Substitutions in a nanobody modelled against a DUF2634 domain-containing protein

The target was a DUF2634 domain-containing protein from Harryflintia acetispora.

Target sequence: MDSKLKNGDHARDARGLSIPLDADGLLIQNAMIRLMVKKGSFPLNRELGSLLWRLPRDTAGANALVSGYVQEALGPLRGVQVDGASCAYAGDRLTVHVSLTLRESKKTVELGVAL

Starting nanobody, numbered sequentially along the chain: EVQLQASGGGLVQAGGSLRLSCAASGRTESTFTMAWFRQAPGKEREFVTAINLRGNIKSYTDSVKGRFTISRDNAKNTVYLEMNSLKPEDTAVYYCATSTLKADWTYSDESDYDYWGQGTQVTVSS

The two are predicted to dock like this:
Amino acid sequence: MDSKLKNGDHARDARGLSIPLDADGLLIQNAMIRLMVKKGSFPLNRELGSLLWRLPRDTAGANALVSGYVQEALGPLRGVQVDGASCAYAGDRLTVHVSLTLRESKKTVELGVAL
Amino acid sequence: EVQLQASGGGLVQAGGSLRLSCAASGRTESTFTMAWFRQAPGKEREFVTAINLRGNIKSYTDSVKGRFTISRDNAKNTVYLEMNSLKPEDTAVYYCATSTLKADWTYSDESDYDYWGQGTQVTVSS
């Protein structure tokens, strides 16, 4: 399905415009939501989200746990393969870096989530 | 109106490195996702990599995985492409492009990009 039409609702923002619906874009959006939402904080789906907010704020401790937390958050998302995860400070924010392969298109995607 | 100026191409031996730059000027508040495409002689232009406005989402075509890195400096309205471990197959004109789509992720389809630079030649000799 090719839903990336500029003059349709799929090519513009939420002010009467839709977000593109191509498969890669949906997977990236879904992955970001699953990483950024605190697990248990969404009343209609308490399994949605991640435990990233619980990571210790020292780099060594965070790196010891981050892969497991990312795999738990993204495990229900079919269509992505988690290739790795790590933590590093970007300025004063501990940032989680996640590498994914989109299974159908074979593209790699790098995501950053600042805590 | 956005103008894009790509630079940094050149001739390099296989295994070498190059850094491409793409500076945006004009109405840069309308630029969001930025990407690099490339076109080798006799081939169709293909997607290489893209980066969203915040710089926290990056996509790469399979053939450049692990060798190319995209980054951006929004204060300078510039996107960069670090190319390492270059292969003769990377020989192409590299075009930067930007999208006016406000959704903050990456796209690989040429039709999602509204403004295009003139390109910079990269030649990798064996």

All structures and effects on binding were computed rather than measured.

1. K102Y and W105G, both in CDR3, were strongly disfavored by the calculation, and the starting design remained the template. Binder W105 had rested against target G25 and Q29, while K102 only grazed target D13. The variant could not be placed reliably. Glycine removed a broad packing surface, a plausible cost, but the two substitutions were not tested separately.

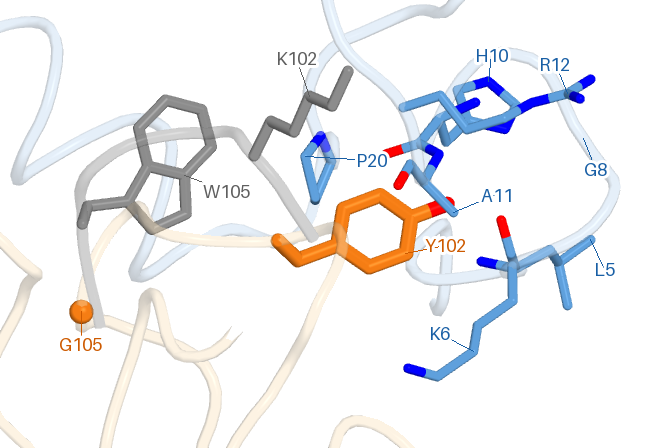
K102Y and W105G are overlaid on the template pose near target H10, R12 and P20, with old side chains gray, new ones orange and target residues blue. Throughout, dashed lines are the polar contacts of just the one model drawn; the text counts only contacts that most of the models share.

2. With S59N in CDR2 and S108G in CDR3, the modelled interaction became much weaker. Binder S59 had lightly touched target I28, T108 and V109, and S108 had lain against target K107. No dependable binding geometry emerged. Crowding by asparagine or added loop flexibility from glycine may have contributed.

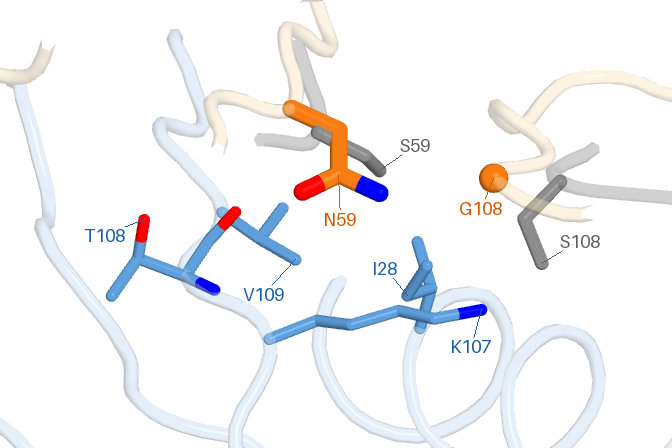
S59N and S108G are shown with target I28, K107, T108 and V109.

3. The calculation strongly disfavored the CDR3 combination A103T, D112F and D114L. None of the original residues had a steady target contact, yet the variant's placement became uncertain. The contacts did not explain this, although exchanging two acidic residues for hydrophobic ones could have reshaped the loop.

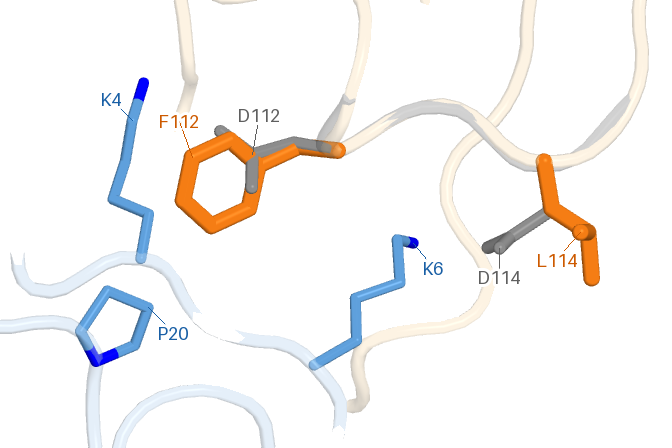
D112F and D114L are overlaid on the template pose near target K4, K6 and P20.

4. S99R, L101T and Y107F in CDR3 gave a much weaker modelled interaction. These binder positions also lacked persistent target contacts, and no reliable complex was obtained. An indirect effect on CDR3 conformation was possible, but no single substitution could be held responsible.

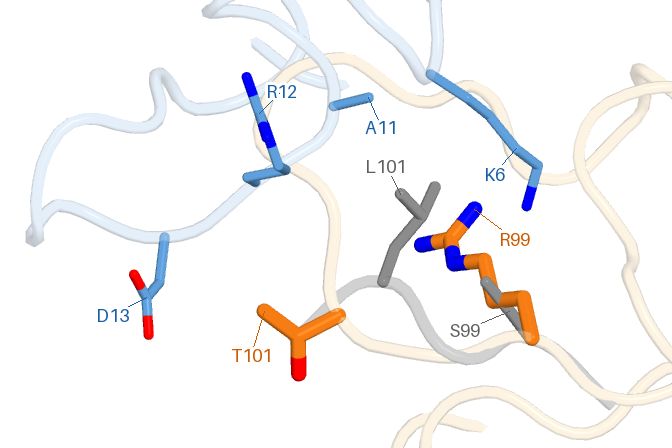
S99R and L101T are overlaid on the template pose near target K6, R12 and D13.

5. R54K in CDR2, with L101S and Q102 replacing lysine (K102Q) in CDR3, was favored by the calculation, and this variant became the template. Binder position 54 still had no steady contact, S101 newly brushed target I19, and Q102 kept the marginal contact with target D13. Binder D109 and D112 came close to target D22, a potentially repulsive pairing of like charges. These changes did not clearly account for the gain, which belonged to the three substitutions together.

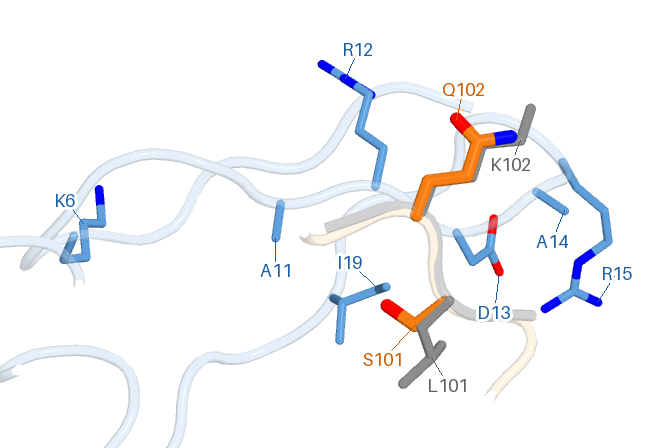
L101S and K102Q are shown with target R12, D13 and I19.

6. A103S in CDR3 left the modelled interaction essentially unchanged and was not retained. Neither alanine nor serine engaged the target consistently, so the added hydroxyl apparently had little to act on. Binder W105 gained a contact with target M32, without evident benefit.

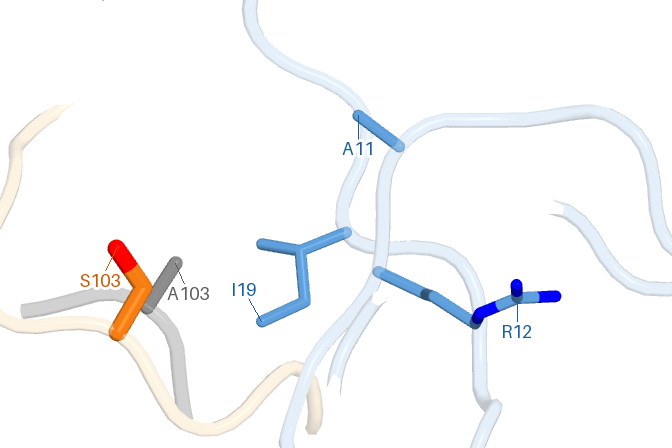
A103S is shown with target A11, R12 and I19.

7. Combining N56K in CDR2 with S101D in CDR3 was strongly disfavored by the calculation. Binder N56 had sat against target G112 and formed two hydrogen bonds to its backbone, one from the main chain and one from the side chain. S101 had only skimmed target I19. The variant had no well-defined placement. Loss of the asparagine amide was a plausible cause, though the new charge at 101 may also have mattered.

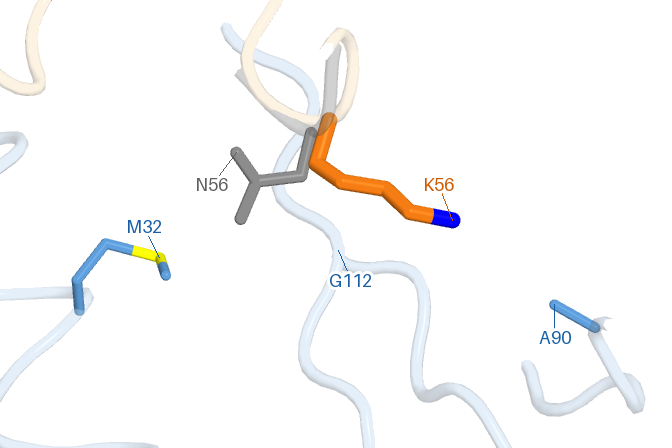
N56K is overlaid on the template pose near target M32, A90 and G112.

8. The modelled interaction weakened sharply with I57Y alone. In CDR2, binder I57 had nestled against target I28, M32 and L111, a hydrophobic patch spanning a helix and a strand. With tyrosine, the complex could not be modelled with confidence. The patch probably suited a compact, branched side chain better than a long aromatic one with a polar tip.

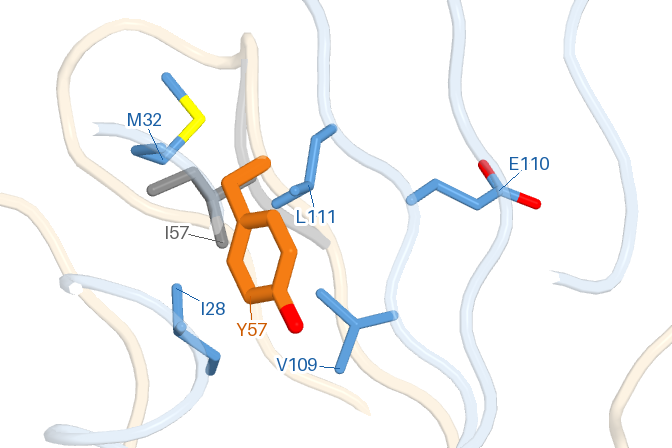
I57Y is overlaid on the template pose near target I28, M32 and L111.

9. S101N and Q102N in CDR3 made no appreciable difference to the calculation, and the template was kept. Binder N101 made glancing contact with target S18 as well as I19, while the shorter N102 lost the slight contact with target D13. These peripheral positions appeared to tolerate an exchange of neutral polar residues.

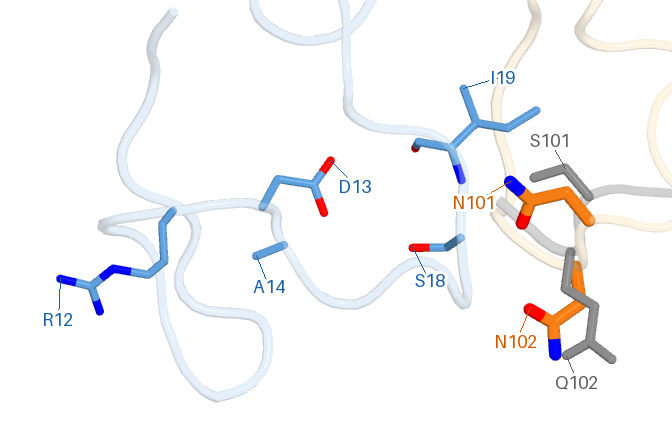
S101N and Q102N are shown with target D13, S18 and I19.

10. N56A in CDR2 was, on its own, strongly disfavored by the calculation. Alanine could in principle keep the main-chain hydrogen bond to target G112, but not the side-chain bond, and the variant found no reliable position on the target. This suggested that the asparagine side chain itself helped secure CDR2 to the target strand.

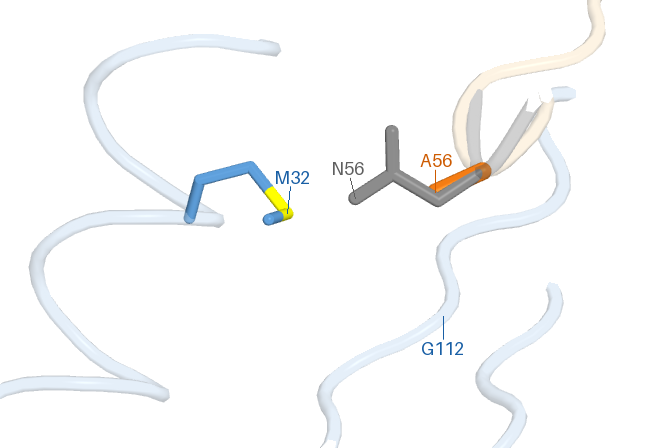
N56A is overlaid on the template pose near target M32 and G112.

11. N56L in CDR2, together with A103V and W105Y in CDR3, weakened the modelled interaction. Binder L56 kept the packing and main-chain hydrogen bond with target G112 but lost the side-chain bond. The binder shifted, and the previously uninvolved position 103 met target I19. Where W105 had by then contacted target L21, Y105 reached L21, G25 and I28 and hydrogen-bonded to D22. Binder D109 and D112 also moved away from target D22. These apparent gains may have been outweighed by the lost amide or the shift, and the variant was not retained.

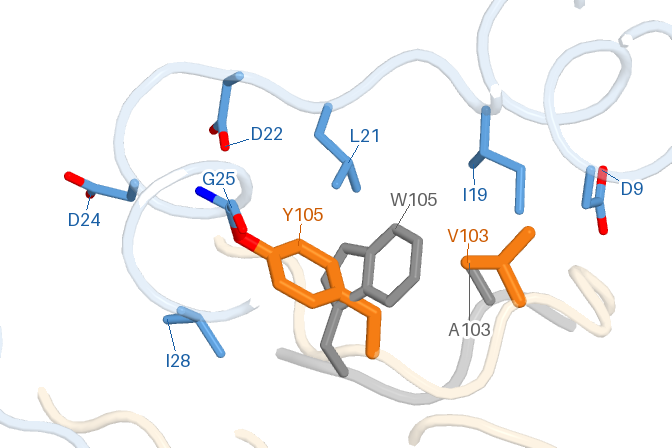
A103V and W105Y are shown with target I19, L21, D22, G25 and I28.

12. K58W in CDR2 produced a far weaker modelled interaction. Binder K58 had been hydrogen-bonded to target E110, backbone to backbone, and the variant could not be positioned with any certainty. Since that bond did not require lysine, the bulky indole may have disturbed the strand pairing, or a positive charge near E110 may have been useful.

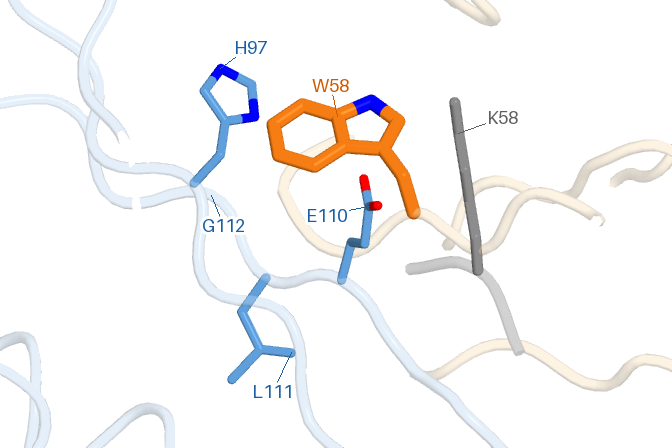
K58W is shown with target H97, E110, L111 and G112.

13. The calculation strongly disfavored I57F and K58Y in CDR2 combined with T100P in CDR3. Aromatic rings replaced both the binder isoleucine on target I28, M32 and L111 and the lysine paired with target E110, and no trustworthy complex resulted. This agreed with the single aromatic substitutions at 57 and 58. Binder T100 had no steady contact, and the effect of proline could not be separated.

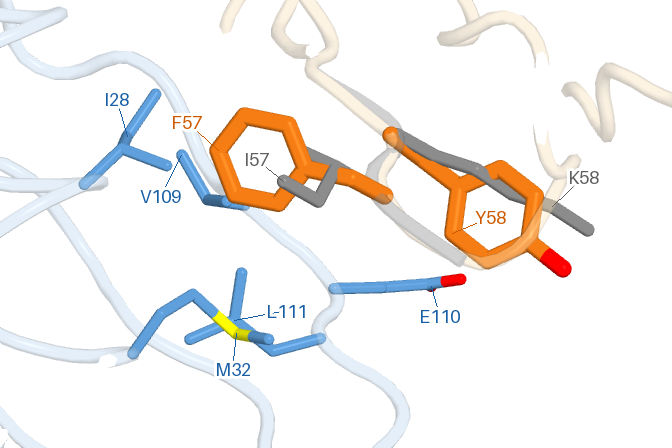
I57F and K58Y are overlaid on the template pose near target I28, M32, E110 and L111.

14. With S59D in CDR2, the modelled interaction was again much weaker. Binder S59 had only grazed target T108 and V109, but it lay between K58 and Y60, which both paired with the target backbone. The variant's placement was unresolved. As with the earlier asparagine, there may have been too little room, and a carboxylate would also be costly to bury.

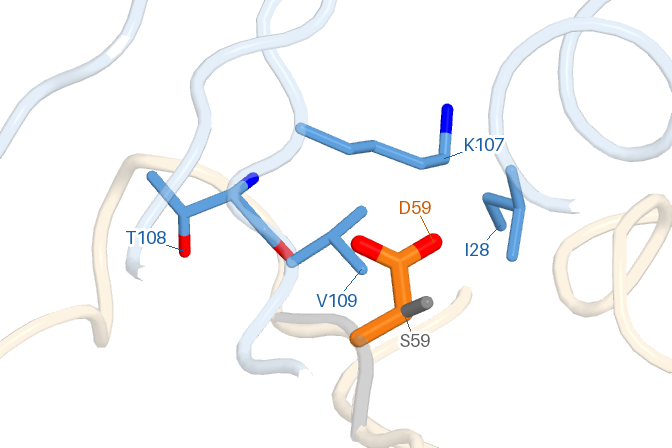
S59D is overlaid on the template pose near target I28, T108 and V109.

15. Q102V and W105L in CDR3 strengthened the modelled interaction, and the variant became the template. Binder V102 gave up the faint contact with target D13 and made no steady replacement. L105 lay against I28 and Q29 on the target helix, whereas tryptophan had contacted L21 in the preceding loop. Leucine probably fitted the helical surface better, although valine may have shared in the gain.

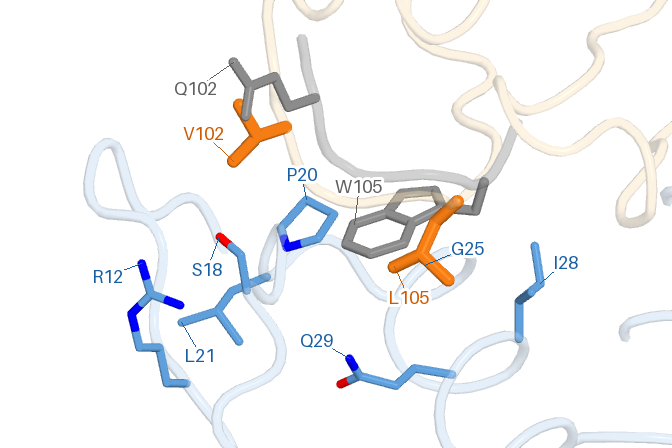
Q102V and W105L are shown with target L21, I28 and Q29.

16. L105F in CDR3 was strongly disfavored by the calculation. Binder L105 had fitted against target I28 and Q29, and with phenylalanine no convincing arrangement was found. Hydrophobicity alone was thus insufficient. Because the larger tryptophan had been accommodated in earlier templates, shape and loop context probably mattered more than size.

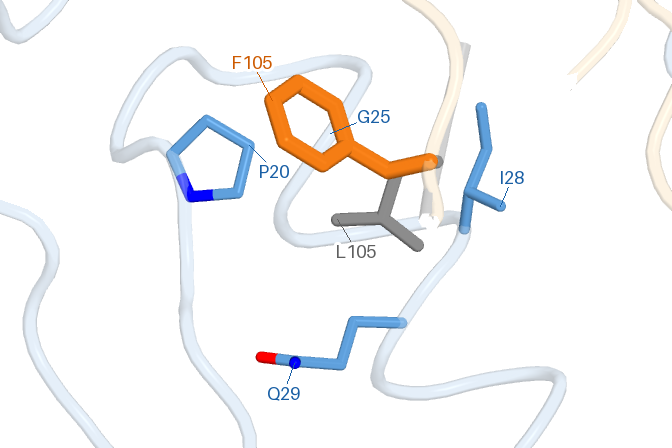
L105F is overlaid on the template pose near target G25, I28 and Q29.

17. A103S in CDR3, made this time in the template carrying V102 and L105, was favored by the calculation and retained. Alanine had brushed target I19, and serine lightly touched S18, I19 and P20. Elsewhere, binder S101 and D112 settled against target L21, and V102 against target H10. Serine may have helped seat the whole loop. Its neutral result in variant 6 indicated that the benefit depended on neighboring residues.

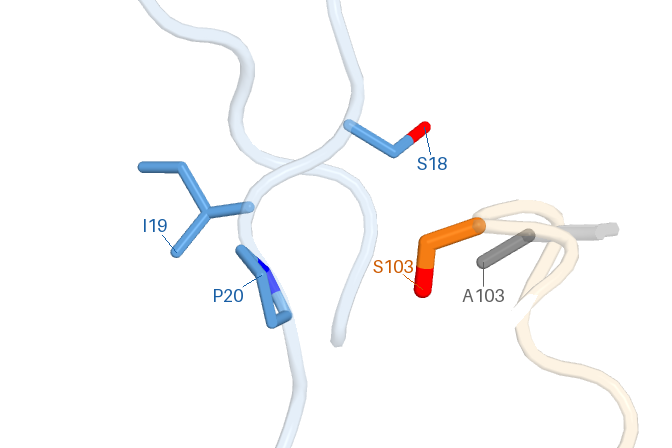
A103S is shown with target S18, I19 and P20.

Variant 17 was the best design overall, with a confidently modelled interface and a predicted interaction far stronger than that of the starting nanobody. It carried R54K, L101S, K102V, A103S and W105L.

Final sequence: EVQLQASGGGLVQAGGSLRLSCAASGRTESTFTMAWFRQAPGKEREFVTAINLKGNIKSYTDSVKGRFTISRDNAKNTVYLEMNSLKPEDTAVYYCATSTSVSDLTYSDESDYDYWGQGTQVTVSS

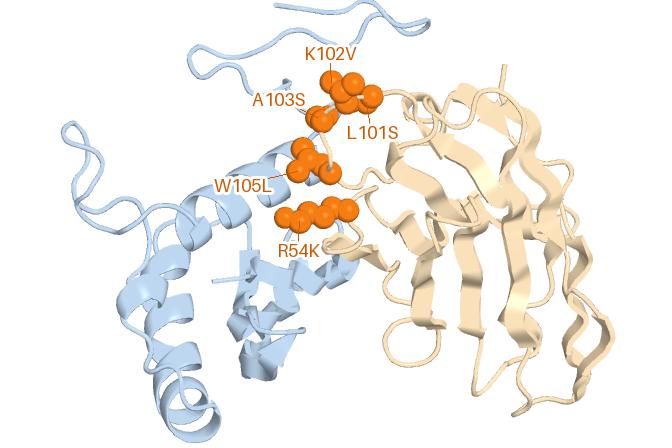
The final complex is shown with the target pale blue, the binder pale orange and the side chains that differ from the start as orange spheres.

The predictions favored a binder that paired with the target strand, through backbone hydrogen bonds from N56, K58 and Y60 to target G112, E110 and T108, respectively. Framework F47 and K65 added packing against target K107 and T108. The preferred side chains were asparagine at 56 for its additional hydrogen bond, isoleucine at 57 for the target's I28, M32 and L111 patch, lysine at 58 and a small serine at 59.

In CDR3, the calculations favored leucine at 105 against target P20, G25, I28 and Q29, supported by the compact S101, V102 and S103 along the target's loops. In the final model, binder Y107 covered target P20, L21, D22 and G25, and S108 hydrogen-bonded to target D24, though neither was tested alone. Binder D109 and D112 remained near target D22, with no evidence that this charge pairing helped. The predictions argued against replacing N56, placing aromatics at 57 or 58, enlarging or charging 59, and introducing phenylalanine at 105.